The target is an archease domain-containing protein from Pseudonocardiaceae.

Target sequence: MTSGFRFLPHTADIRFEAWGGTREECLAAALRALVAGFAGTPARGPGRARSTEFDGTDEELLLAVLDEVIYRLDTEGAVPVEISVRPTGTGVALEMTETTVDDVDITGATPKAVSLHELWIGRDERGWRCTVTIDV

Starting binder sequence: MNEEEREIMRKFVRVQIPKIQRYIDYLEERVAYVGQENINILKRLLDELKRAEEEDARRIIDKIFKKVKMLLRIVKEAQ

The predicted pose of the binder on its target:
């Protein structure tokens, strides 16, 4: 028998569930899960504060806040170290303190996109929950 | 694709369009590094996405983000 090898197909997805007592707490937990999937705890230091507002349905808000983190990483190399989400009259305000990816231990594959599949957010008797799949 | 899947895809595309526009605007500000031809290709792909049926939307989105990621790498290496 001769030696040999073959490459096998693989997928690189990360999936998580997040929750909170309010919609905004649930959204913040989802953002922390996204960051935890690729970054270790950064050294505490001064960061840059940012605020961005989004409007839409709960699912659209979930997608929008996750997409914002990916956008900031893609364009500015920014990684949030503090995250807060507040309600607005028509949606949410996402508030972040950001550091540079150069100052963060990368512990997993960086996120490429939020997957459409099995993306949902809703309320049950215990509070708010969401499920998210991230393409890496 | 059944109607439930179509509705989910419509919502997804609705959020993707402004997101893609933000990436195009960012890259267009850096046209000296990425070239006008690449910007024009992205704009045509976004127009295609806006007109696409739900069955085609994922393929077009994948093309867009493959090119976006390539161009982002060029920008980072140039700066």
């Amino acid at each position: 028998m001769t030696s040999g090898f073959r490459f096998l197909p693989h997928t690189a997805d990360i999936r998580f569930e997040a929750w909170g007592g309010t919609r905004e707490e649930c959204l913040a937990a989802a953002l922390r899960a996204l960051v935890a999937g690729f970054a270790g705890t950064p050294a505490r230091g001064p960061g840059r504060a940012r605020s961005t507002e989004f409007d839409g349905t709960d699912e659209e808000l979930l997608l929008a806040v996750l997409d914002e983190v990916i956008y900031r990483l893609d364009t500015e190399g920014a990684v949030p170290v503090e995250i807060s989400v507040r309600p607005t009259g028509t949606g949410v305000a996402l508030e972040m303190t950001e550091t540079t990816v150069d100052d963060v231990d990368i512990t997993g594959a960086t996120p490429k996109a939020v997957s459409l599949h099995e993306l949902w957010i809703g309320r049950d008797e215990r509070g708010w929950r969401c499920t998210v799949t991230i393409d890496v | 694709m059944n109607e439930e899947e179509r509705e989910i895809m419509r919502k997804f595309v609705r959020v993707q369009i402004p997101k893609i526009q933000r990436y195009i605007d960012y890259l267009e500000e850096r046209v000296a590094y990425v070239g006008q031809e690449n910007i024009n290709i992205l704009k045509r792909l976004l127009d295609e996405l806006k007109r696409a049926e739900e069955e085609d939307a994922r393929r077009i989105i994948d093309k867009i983000f493959k090119k976006v990621k390539m161009l982002l790498r060029i920008v980072k290496e140039a700066q």

All structures here are computed models, and every binding outcome is predicted from them, not measured.

Problem: The binder's Y23, on helix 1, lies against the target's Y71, D74 and T75 and hydrogen-bonds to D74. How does a swap of Y to M at position 23 fare?

Solution: The mutant scores far below the starting design, which remains the running best. M23 touches only Y71, so losing the hold on D74 and T75 is the likely cost.

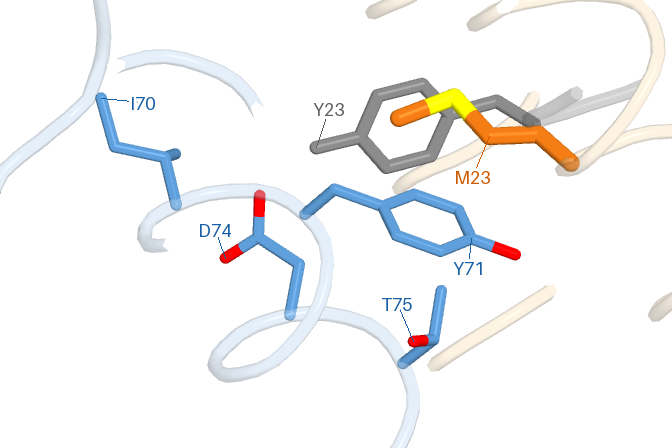
Y to M at position 23, with the old side chain gray, the new one orange, and target residues I70, Y71, D74 and T75 blue. Here and below, any dashes link polar atoms that lie close in one sampled model; only those that persist from model to model count as bonds in the text.

Problem: On helix 3, the binder's L72 rests against the target's D74. What follows from L to H at position 72?

Solution: The swap is predicted to be strongly deleterious. The mutant cannot be placed reliably on the target, so no contacts are available to explain why.

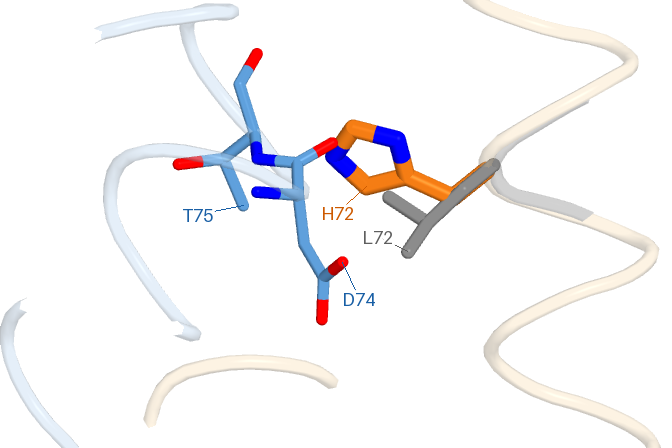
L to H at position 72, overlaid on the earlier design's pose, near target residues D74 and T75.

Problem: The binder's Y26, on helix 1, touches the target's T75 and hydrogen-bonds to its backbone. What does Y to Q at position 26 do?

Solution: It is expected to hurt. Q26 leaves T75 for the target's Y71, and the lost contact with T75 may account for the drop.

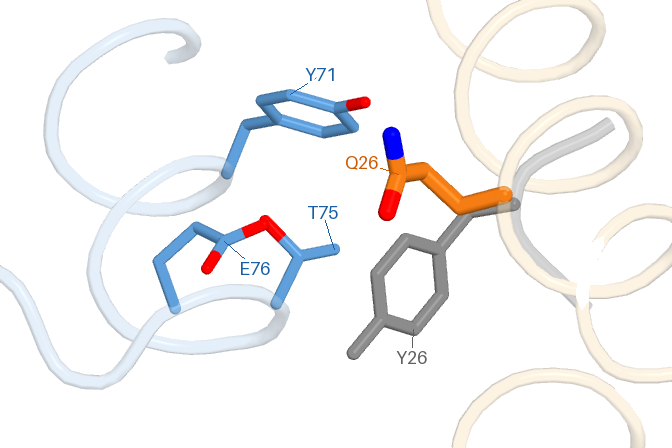
Y to Q at position 26, with target residues Y71, T75 and E76.

Problem: What if the same tyrosine gives way to an aliphatic side chain, Y to L at position 26?

Solution: This mutant is a poorer predicted binder. L26 still touches T75, but the hydrogen bond goes, as does the contact between the binder's L72 and the target's D74. A wholly nonpolar side chain may suit this polar spot poorly.

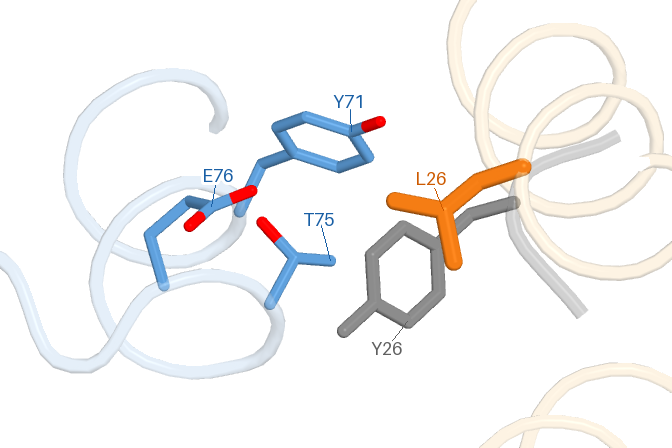
Y to L at position 26, with target residues Y71, T75 and E76.

Problem: Asparagine is small and polar. How does Y to N at position 23 fare, replacing the ring that spans the target's Y71, D74 and T75?

Solution: It scores far below the running best. The modelled placement is too uncertain to read contacts from, though asparagine is plausibly too short to cover the same surface.

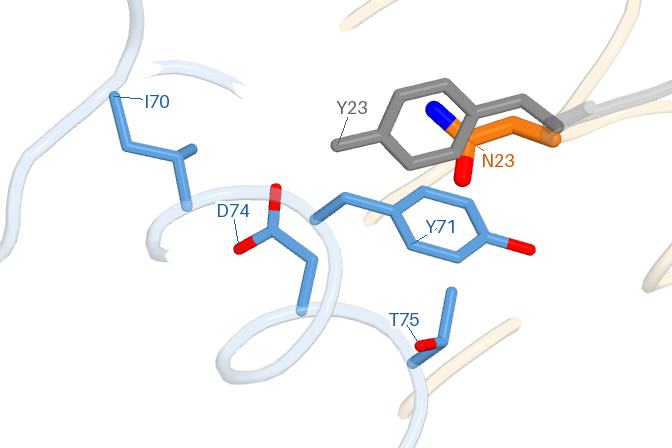
Y to N at position 23, with target residues I70, Y71, D74 and T75.

Problem: The binder's R22, on helix 1, forms a salt bridge with the target's E68 and leans on Y71. What is the effect of R to M at position 22?

Solution: It is expected to hurt greatly. M22 keeps the Y71 contact but cannot pair with E68. The binder's F12 and V15 also lose touch with the target's L63 and E60, respectively, suggesting that the salt bridge helps seat the helix.

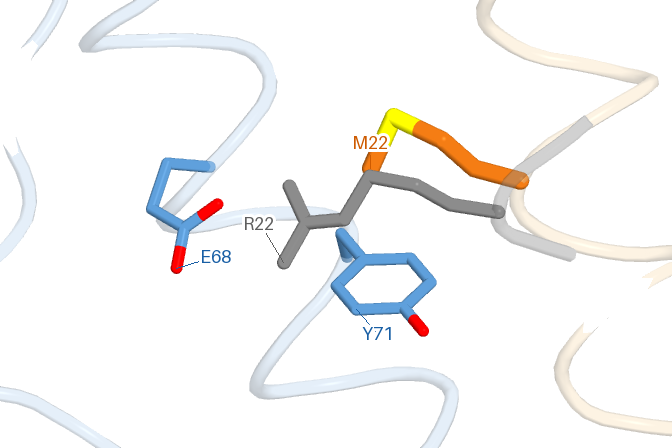
R to M at position 22, with target residues E68 and Y71.

Problem: Y to H at position 26 puts a smaller, polar ring where tyrosine meets the target's T75. How does this mutant compare?

Solution: The swap is predicted to be neutral and is not kept. H26 touches T75 without the hydrogen bond, while the binder's K69 gains one to the backbone of the target's K112, perhaps compensating.

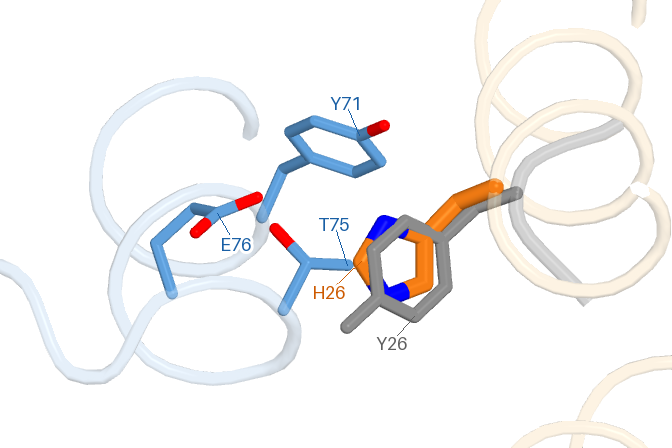
Y to H at position 26, with target residues Y71, T75 and E76.

Problem: The binder's L72 sits against the target's acidic D74. What happens with L to R at position 72?

Solution: The mutant is a far poorer predicted binder. R72 keeps the contact and adds a salt bridge to D74, so the contacts do not explain the result. A long, charged side chain may be costly to confine here.

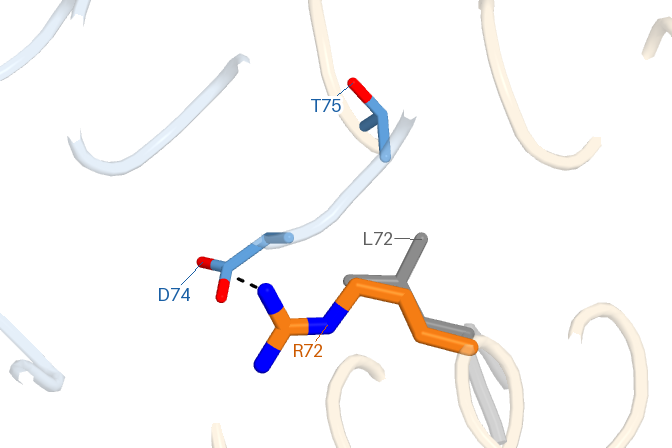
L to R at position 72, with target residues D74 and T75.

Problem: L to I at position 72 exchanges the leucine beside the target's D74 for its isomer. What is expected?

Solution: The mutant scores about level with the running best, and leucine stays. I72 still meets D74, and the binder's K69 gains a hydrogen bond to the target's K112 backbone. Similar size and hydrophobicity probably preserve the fit.

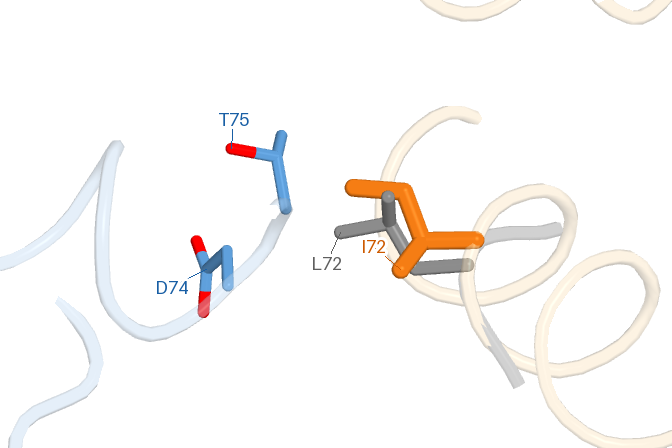
L to I at position 72, with target residues D74 and T75.

Problem: Y to F at position 23 keeps the ring that lies on the target's Y71, D74 and T75 and removes its hydroxyl. How does it fare?

Solution: It is predicted to be strongly deleterious. F23 retains the packing but lacks the hydrogen bond to D74, which points to that bond as a major part of tyrosine's value.

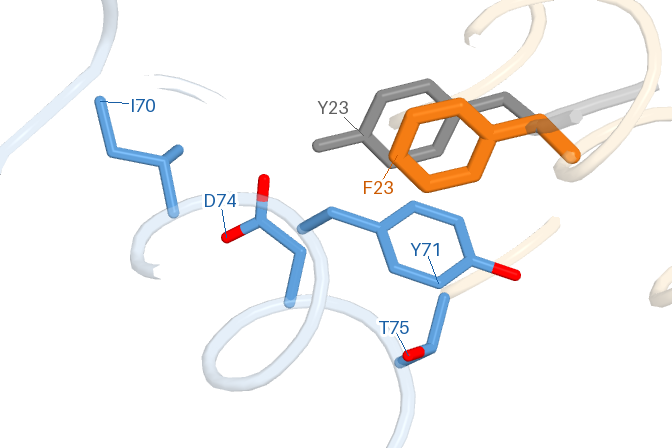
Y to F at position 23, with target residues I70, Y71, D74 and T75.

Problem: The binder's R22 engages the target's E68 and aromatic Y71. What does R to F at position 22 bring?

Solution: The mutant scores far below the running best. Its position on the target is unresolved, but phenylalanine, like methionine, lacks the positive charge that E68 appears to favor.

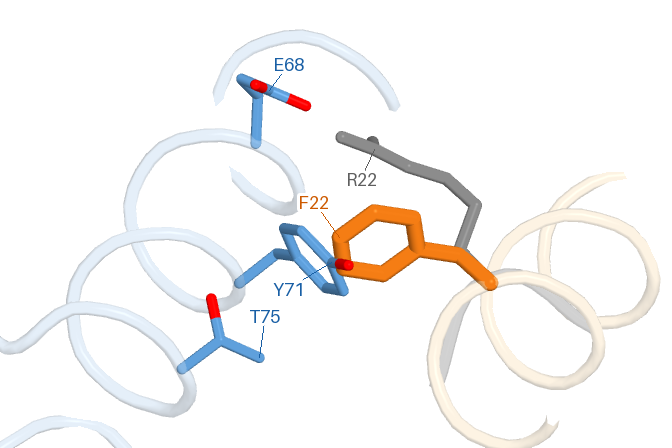
R to F at position 22, overlaid on the earlier design's pose, near target residues E68, Y71 and T75.

Problem: How does L to Y at position 72 fare, substituting a hydroxyl-bearing ring for the leucine against the target's D74?

Solution: It is expected to hurt badly, and no dependable bound arrangement emerges. Taken with histidine, arginine and isoleucine, this suggests a site suited to compact aliphatic side chains.

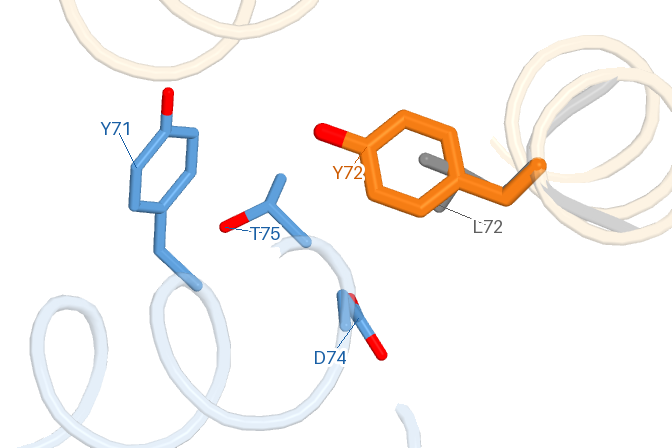
L to Y at position 72, overlaid on the earlier design's pose, near target residues Y71, D74 and T75.

Problem: The binder's R58, on helix 3, only grazes the target's loop residue L116. What comes of R to Q at position 58?

Solution: The swap is predicted to be beneficial, and this mutant becomes the running best. Q58 makes no consistent target contact, so the reason is unclear. Removing a bulky charged group from beside a leucine is one possibility.

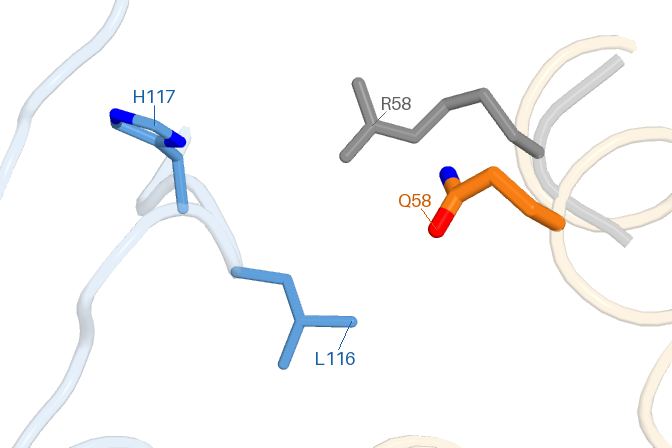
R to Q at position 58, with target residues L116 and H117.

Problem: The binder's R14, on helix 1, forms a salt bridge with the target's E60. What is the effect of R to K at position 14?

Solution: It is predicted to be neutral, and arginine stays. K14 lies against E60 and keeps the salt bridge, so either positive side chain seems to serve.

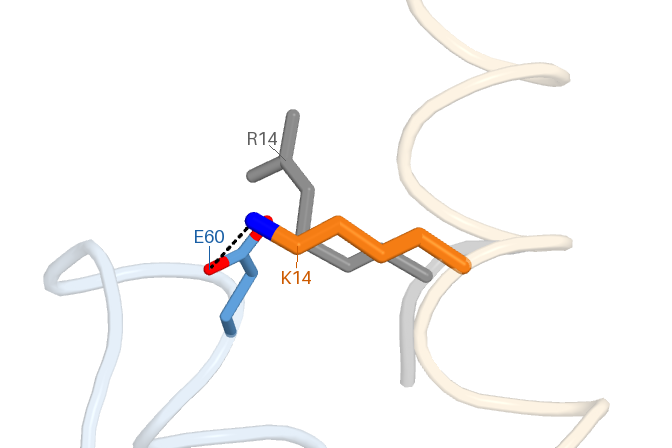
R to K at position 14, with target residue E60.

Problem: In the running best, the binder's K11, on helix 1, just brushes the target's E59. How does K to Y at position 11 compare?

Solution: The mutant is a poorer predicted binder. Y11 settles against the target's E60, while the binder's I8 loses contact with the target's L116. Accommodating the ring may shift this end of the helix.

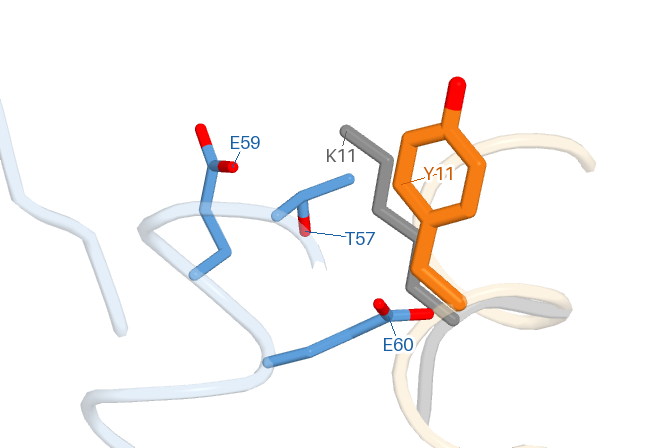
K to Y at position 11, with target residues T57, E59 and E60.

Problem: The binder's F12, on helix 1, contacts the target's hydrophobic L63 and L116. What does F to L at position 12 do?

Solution: The mutant scores far above the running best and replaces it. L12 keeps those contacts and also reaches the target's E59 and L119. The binder's Q16 now meets L63 and L116, and its Q58 hydrogen-bonds to the L116 backbone. Meanwhile, binder residues I8 and Y23 let go of L116 and T75, respectively, and R14 loses its salt bridge to E60. The smaller leucine probably fits better among the target's leucines, letting its neighbors resettle.

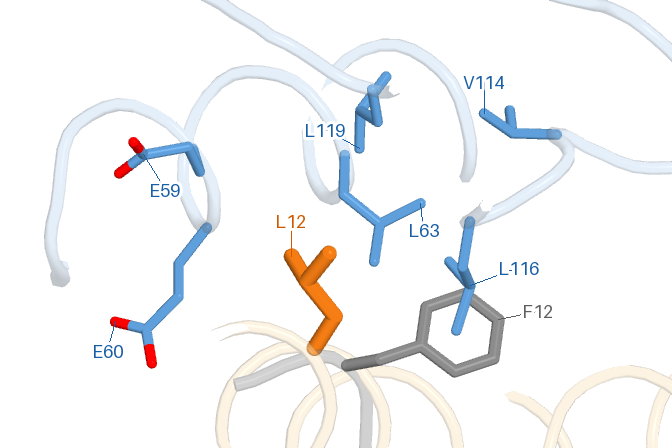
F to L at position 12, with target residues E59, E60, L63, V114, L116 and L119.

Problem: The binder's K19, on helix 1, touches the target's D67 and forms a salt bridge with it. What follows from K to N at position 19?

Solution: The swap is expected to help and is carried forward. N19 stays against D67 and hydrogen-bonds to it, although the binder's F65 loses contact with the target's K112. The shorter side chain may engage D67 with less loss of flexibility.

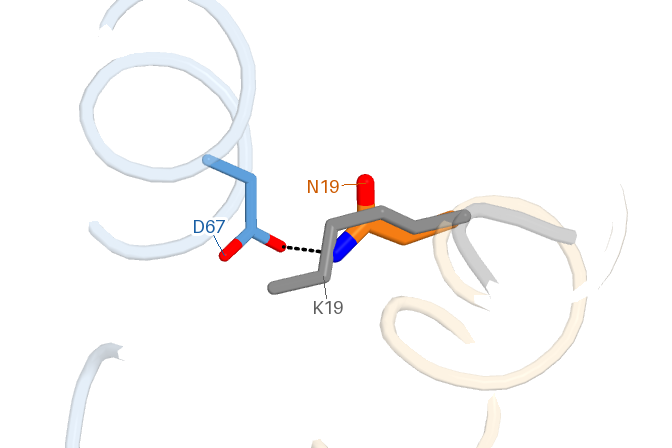
K to N at position 19, with target residue D67.

Problem: The binder's Y26 still touches the target's T75 and hydrogen-bonds to its backbone. How does Y to E at position 26 fare?

Solution: It scores about the same as the running best and is not kept. E26 touches the target's Y71 and T75 and hydrogen-bonds to Y71, while the binder's K69 gains packing against the target's D74. These contacts may offset the lost backbone bond.

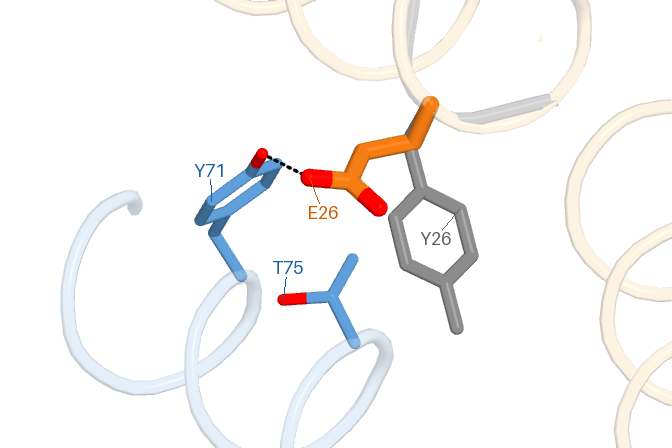
Y to E at position 26, with target residues Y71 and T75.

The overall best design combines R to Q at position 58, F to L at position 12 and K to N at position 19. It is a far better predicted binder than the start, and its interface is modelled with confidence.

Final binder sequence: MNEEEREIMRKLVRVQIPNIQRYIDYLEERVAYVGQENINILKRLLDELKRAEEEDAQRIIDKIFKKVKMLLRIVKEAQ

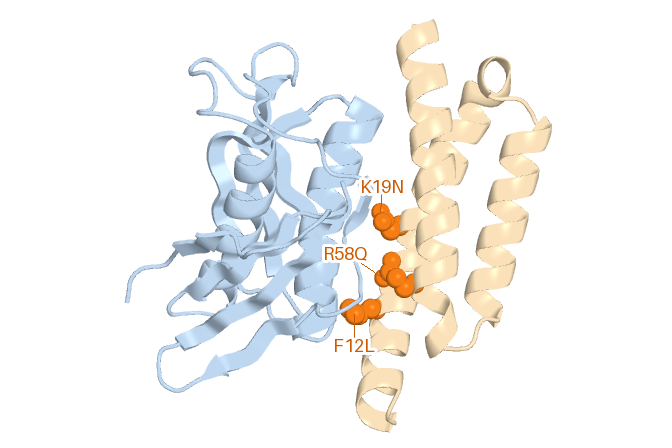
The final complex, with the target pale blue, the binder pale orange, and side chains that differ from the start as orange spheres.

The predictions favor a binder whose helix 1 follows the target's acidic helix from E59 to T75. At one end, binder position 12 does much better with leucine than phenylalanine among the target's L63, L116 and L119. Further along, the preferred pairings are polar: the binder's N19 with D67, its R22 with E68, and its Y23 hydroxyl with D74, with R22 and Y23 also resting on the target's Y71. On helix 3, the predictions favor leucine or isoleucine at position 72 and glutamine over arginine at position 58.

Binder position 14 accepts arginine or lysine, and position 26 tolerates tyrosine, histidine or glutamate, each of which has a polar group and touches the target's T75. The models disfavor glutamine or leucine at 26, tyrosine at 11, uncharged hydrophobic residues at 22, loss of the tyrosine at 23, and rings or arginine at 72, even when that arginine adds a salt bridge.